Mutating a minibinder against a UbiC transcription regulator-associated domain

The target was the UbiC transcription regulator-associated domain-containing protein from Companilactobacillus paralimentarius.

Target sequence: MNLETAREVPSLIKKQLQLRGDESLWKLERLRLGNGEPLTHEEIYLQKRFVPDLTKENAATSLFKMIEKNISIAYASQELEAVILEGKVSELLKSKPGEPTFLAHTTSYSADGYPVLHDESYYRSDKYSFHNILYRHH

Starting minibinder: MTREEAEKKVDELFDEFEKLVEEYGLKDVEVWMGLDEVEAYERKSFVITVVLYDKKRGKIYSFRIIAEKITKPVREHAIRKFKEVLDKAR

Modelled complex:
């Protein structure tokens, strides 16, 4: 669990959050467990003005409650990709070298379509799968 | 929002996506959509999955929208995102 002022925010994330360039951001890192084992590692970016009173304690258990004191989250938009991780995130997830992970890019929006937070979440592919039923409408 | 209401909204989106494919002049693409229900934020939510299969390049583009209700802003977001995907398939 880590909470800090974001530095060197990637340009893609700046674009997804529709930043002007002078905003102060939180960067939040969380490791999620399932049955005591790592499942996901989350990296979350959001403007401090939405949650000025955020702490490590309340971010770990109550992040969406803290956000919704100031702005409601109405929907999210998500894209998934497969990646091979190395370094700190791979170690935290206890993944084997060369095994793929799922990376989910998720932006959460207010009811009027304003981006509130952006989440980069890494899922262990041996512990997690995505299921869909798709229909061709043609 | 009921499942039936959400299905109608997804069908309307699909019709709009088909019109956009024609407007973009794309002939070697397929659009696939799905509607699922999940629990998100301690509430039931719908997940709209959109897939564009670009046969010419052998590539698949996809995105998902998660929402309790398929509102006008959700619909507008889905259309904007789909246009971004179509630009990649051009």

Nothing was measured in the lab: the structures and the effect of each mutation were all computed predictions.

1. I65F replaced an isoleucine on the binder's third strand that only grazed target Tyr75, Ala76 and Ser77. All told, the mutant was predicted to bind no differently and was set aside. The phenylalanine rested against target Tyr75 and Ser77, while binder His77 switched its hydrogen bond from Ser77 to Tyr75, so gains and losses may have cancelled.

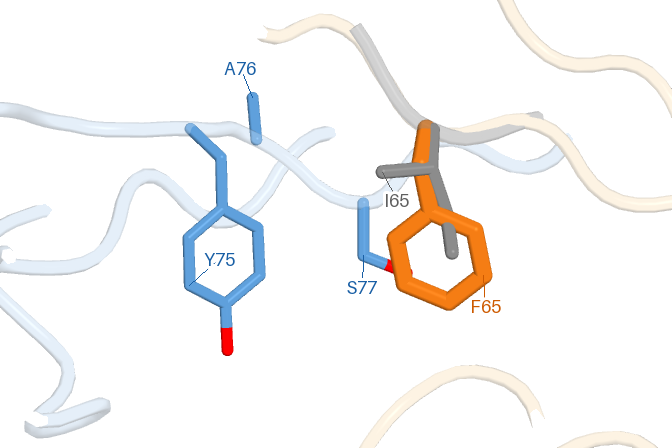
I65F with target Tyr75, Ala76 and Ser77, showing the old side chain in gray, the new one in orange and target residues in blue. Each close-up shows one of several predicted models, with close polar atoms joined by dashes; some don't hold up in repeat predictions, and the text doesn't count them.

2. F14H changed a phenylalanine in the binder's first helix that lay against target His137. Predicted affinity turned out higher, making this the best design so far. The histidine contacted target Arg136 and His137 and hydrogen-bonded to the latter's backbone. Binder Asp15 also gained a hydrogen bond to His137, and binder Ile65 settled against target Ser77. A compact polar ring probably suited this target loop.

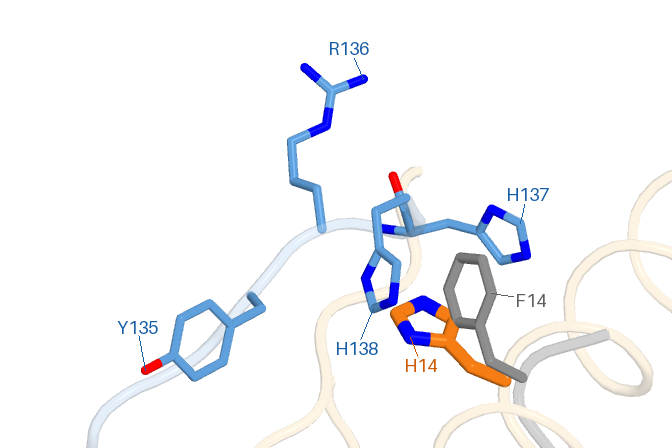
F14H with target Tyr135, Arg136, His137 and His138.

3. H14Y exchanged that new histidine, which touched target Arg136 and His137, for tyrosine. The computation suggested poorer binding, so histidine stayed. Tyrosine made the same contacts, and binder Pro73 gained one with target Ala111, but binder Asp15 lost its hydrogen bond to His137. That bond was also absent with phenylalanine, so larger rings may have hindered it.

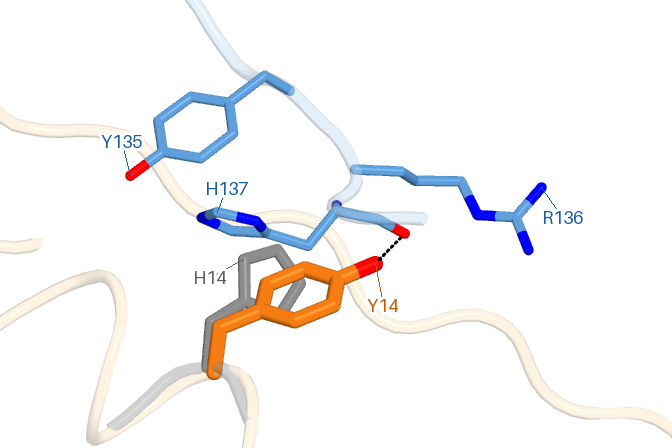
H14Y with target Tyr135, Arg136 and His137.

4. P73E replaced a proline in the binder's second helix that brushed target Tyr75 and Ala111. The modelled complex showed improved binding, and the mutation was carried forward. The glutamate hydrogen-bonded to target Tyr75 and reached Asp112 and Gly113. Binder His77 also bonded to Tyr75, and these polar contacts plausibly outweighed the lost packing of binder Ile65 against target Ser77.

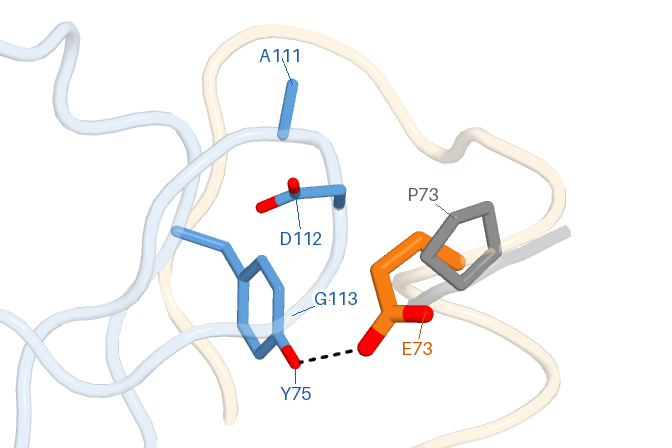
P73E with target Tyr75, Ala111, Asp112 and Gly113.

5. I65A shortened the binder isoleucine that skimmed target Tyr75, Ala76 and Ser77. This mutant was predicted to bind more weakly than the best design so far and was dropped. Alanine grazed only Ala76, and packing was lost between binder Ile66 and target Ala76 and between binder Lys81 and target Glu79. The isoleucine's bulk may have held nearby residues in place.

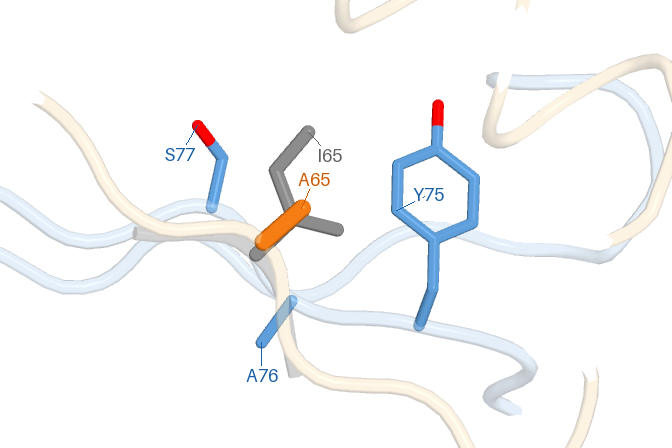
I65A with target Tyr75, Ala76 and Ser77.

6. W32Y altered a tryptophan on the binder's first strand that lay across target Leu134, Tyr135 and Arg136. Computed affinity came out unchanged, and tryptophan was retained. Tyrosine gave up Leu134, while binder His14 regained a hydrogen bond to the target His137 backbone, perhaps compensating.

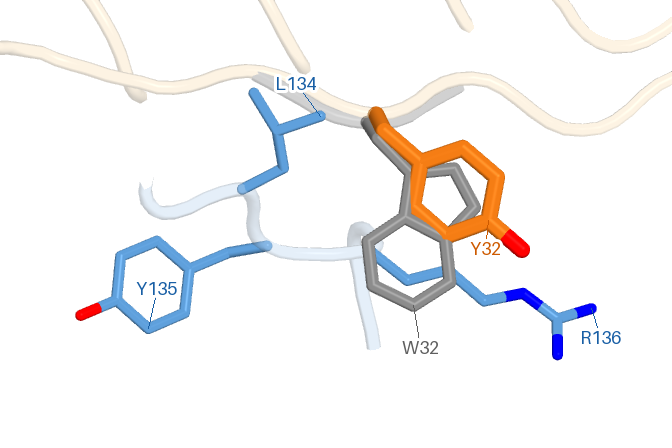
W32Y with target Leu134, Tyr135 and Arg136.

7. E18Y replaced a glutamate in the binder's first helix that leaned on target His137. The prediction suggested unchanged binding, so glutamate remained. Tyrosine made only glancing contact with target Arg136 and His137, implying that the original packing contributed little.

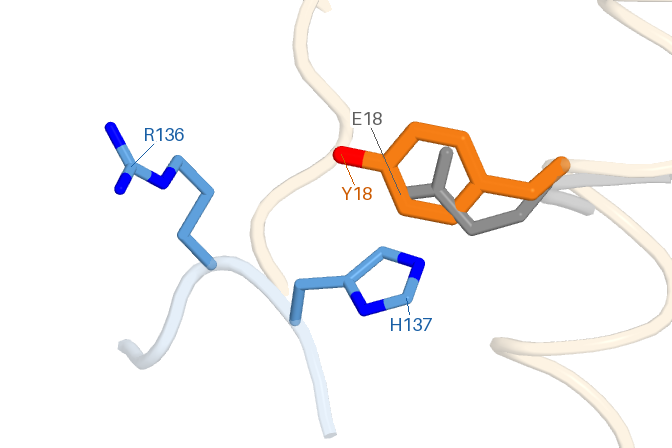
E18Y with target Arg136 and His137.

8. S62T added a methyl group to a serine on the binder's third strand that scarcely reached target Glu79. The modelled complex showed unchanged binding, and the mutation was left out. Threonine's contact was just as faint, probably leaving the methyl little to do.

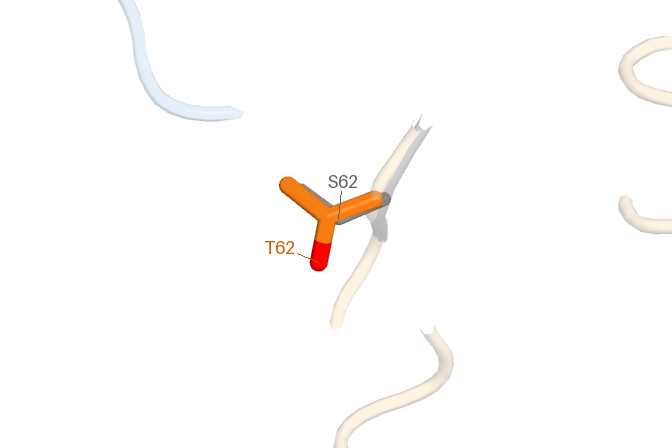
S62T, with no target residue close enough to be drawn.

9. E18D shortened the binder glutamate resting on target His137. Overall, the mutant was expected to bind no differently and was not kept. Aspartate held the charge but only brushed His137, again suggesting that close packing here was dispensable.

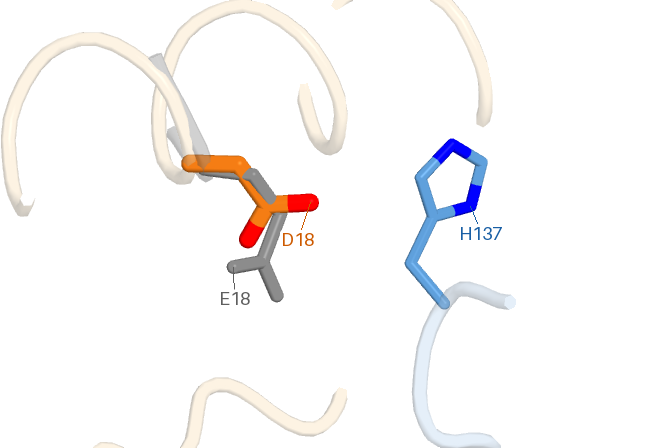
E18D with target His137.

10. R64F replaced an arginine on the binder's third strand that touched target Phe130 and formed backbone and side-chain hydrogen bonds with target Gln78. Predicted affinity was unchanged, so arginine stayed. Phenylalanine preserved the backbone bond and lay against target Gln78 and Leu80. Binder Arg43 gained a salt bridge to target Glu68, and binder Ile65 met target Ser77. These additions may have offset the lost arginine contacts.

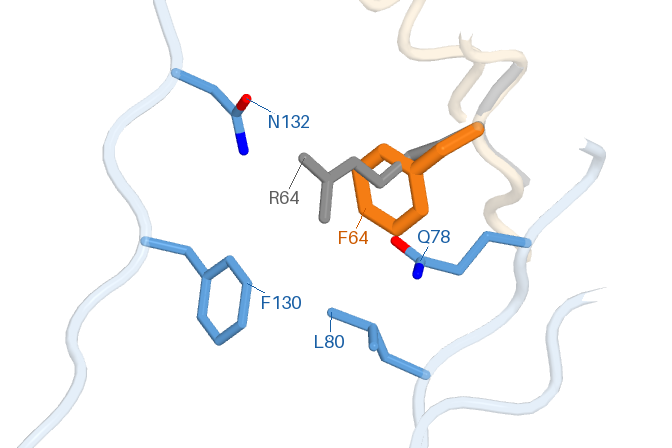
R64F with target Gln78, Leu80, Phe130 and Asn132.

11. I66Y changed an isoleucine on the same binder strand that paired with the backbone of target Ala76 and packed against Ala76 and Gln78. Modelling suggested unchanged binding, and isoleucine was retained. Tyrosine traded the Ala76 packing for a hydrogen bond to Gln78. The backbone pairing survived, which may explain the tolerance.

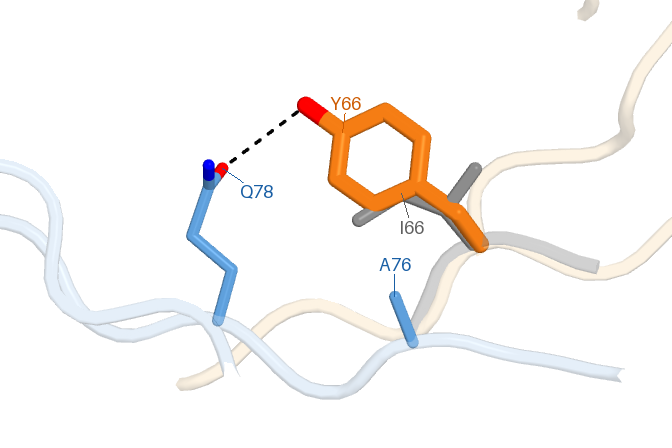
I66Y with target Ala76 and Gln78.

12. A67K put lysine in place of an alanine on the binder's third strand that sat against target Tyr75. The complex showed severely impaired binding in the prediction, and the mutant was discarded. The binder could not be placed reliably, so no new contacts could be read. A long, charged side chain probably did not fit where a methyl group had met the ring.

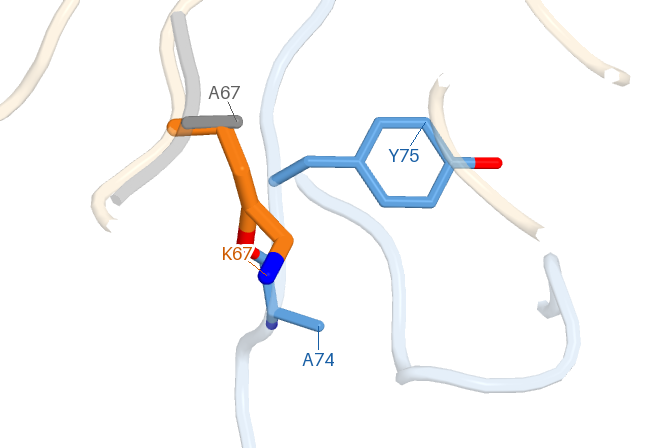
A67K with target Ala74 and Tyr75.

13. V85K replaced a valine in the binder's second helix that had no consistent target contact. The mutant was predicted to bind more strongly and became the best design so far. Lysine formed a salt bridge with target Glu79, although binder Lys81 stopped packing against that residue. Its length and positive charge likely recruited a partner that valine could not reach.

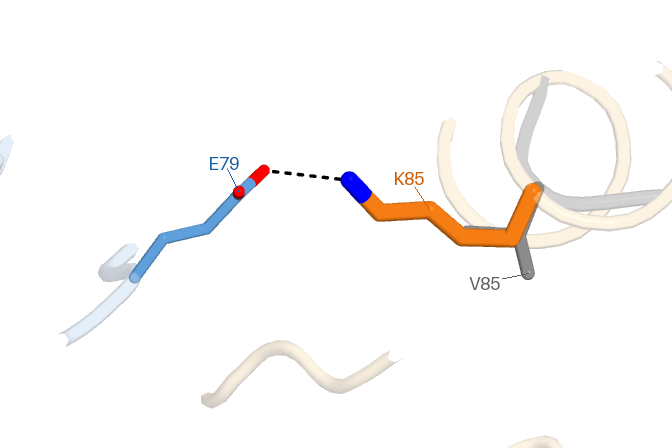
V85K with target Glu79.

14. W32Y was tried again, now alongside binder Lys85, with the tryptophan still covering target Leu134, Tyr135 and Arg136. Computed affinity turned out unchanged, and the mutation was not adopted. This time tyrosine held Leu134 and Arg136 but lost Tyr135, suggesting that partial coverage sufficed.

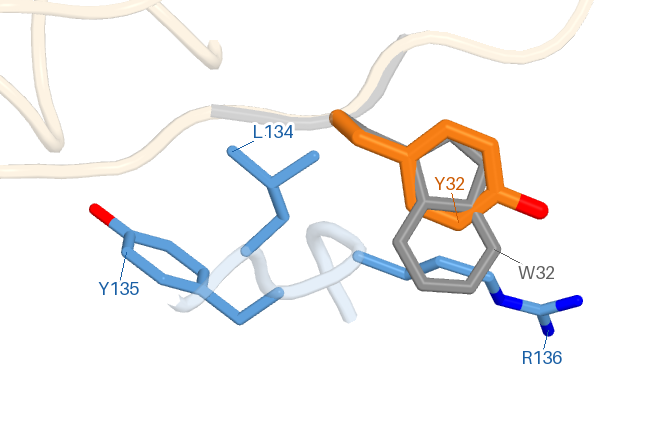
W32Y beside target Leu134, Tyr135 and Arg136.

15. W32M swapped the same binder tryptophan, spanning target Leu134 to Arg136, for flexible methionine. The calculation pointed to unchanged binding, so tryptophan stayed. Methionine contacted Tyr135 and Arg136, so a sizeable hydrophobic side chain apparently served without an aromatic ring.

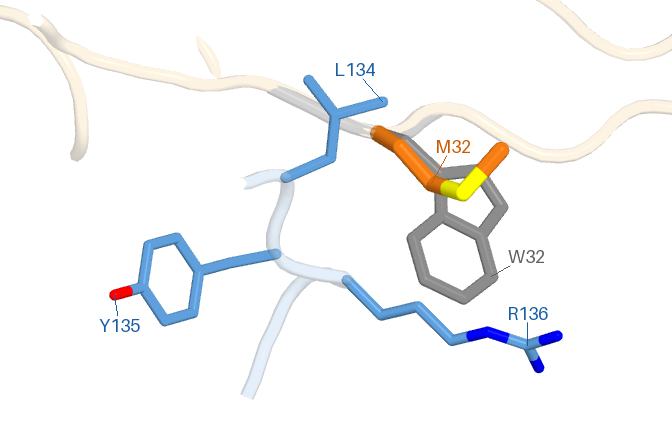
W32M with target Leu134, Tyr135 and Arg136.

16. L35M replaced a leucine on the binder's first strand that lightly touched target Ile133. The modelled complex showed unchanged binding, and leucine was kept. Methionine found no lasting target contact, though binder Ile65 gained packing against target Ser77. Position 35 seemed peripheral.

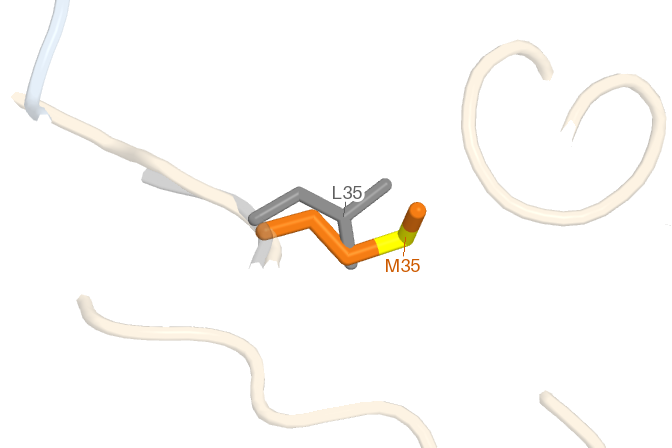
L35M, with no target residue near enough to be drawn.

17. L35I moved the branch point of that binder leucine, which grazed target Ile133. All told, the mutant was predicted to bind no differently and was passed over. Isoleucine also lacked a steady partner, and a new contact between binder Tyr41 and target Phe64 apparently added little.

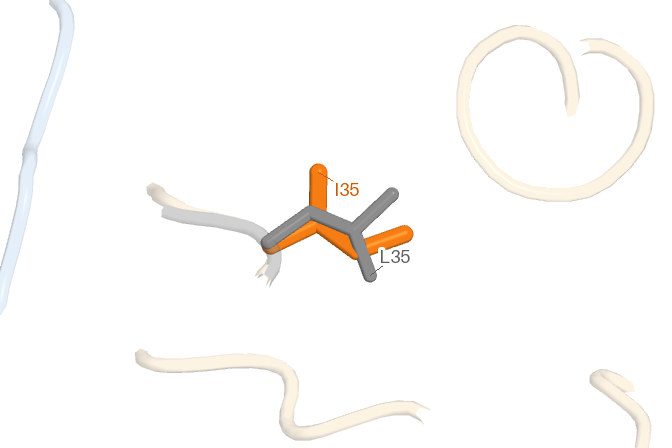
L35I, with no target residue close enough to appear.

18. I65V trimmed the binder isoleucine that brushed target Tyr75, Ala76 and Ser77. Predicted affinity was unchanged, and isoleucine remained. Valine kept the same light contacts and, like phenylalanine, presumably supplied bulk that alanine lacked.

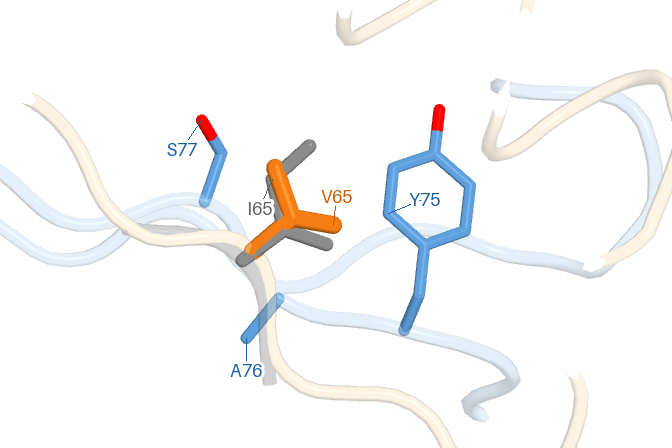
I65V with target Tyr75, Ala76 and Ser77.

The best design overall carried F14H/P73E/V85K. Its interface was modelled with confidence, and it was predicted to bind far better than the starting design.

Final sequence: MTREEAEKKVDELHDEFEKLVEEYGLKDVEVWMGLDEVEAYERKSFVITVVLYDKKRGKIYSFRIIAEKITKEVREHAIRKFKEKLDKAR

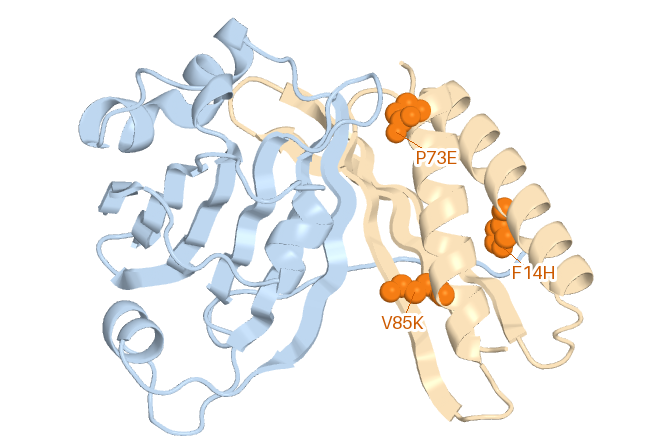
The whole final complex, with the target pale blue, the binder pale orange and the F14H/P73E/V85K side chains as orange spheres.

The predictions favored a binder that paired its strand with the target's, joining the backbones of binder positions 64 and 66 to target Gln78 and Ala76. Both positions tolerated aromatic replacements. Between them, position 65 appeared to need a hydrophobic side chain at least as large as valine. Target Tyr75 was best surrounded by a small Ala67, a hydrophobic Val74 and the hydrogen-bonding Glu73 and His77, while target Glu79 suited positive partners at binder positions 81 and 85.

Along the target loop from Asn132 to His137, the predictions favored histidine at binder position 14 and accepted tryptophan, tyrosine or methionine at 32. Binder Asp15, Thr49 and the Met33 backbone supplied hydrogen bonds, and binder Glu30 formed a salt bridge with target Arg136, though none of these was tested by mutation. Changes at binder positions 18, 35 and 62 made little predicted difference. The choices to avoid were phenylalanine or tyrosine at 14, alanine at 65 and, above all, a long charged side chain such as lysine at 67.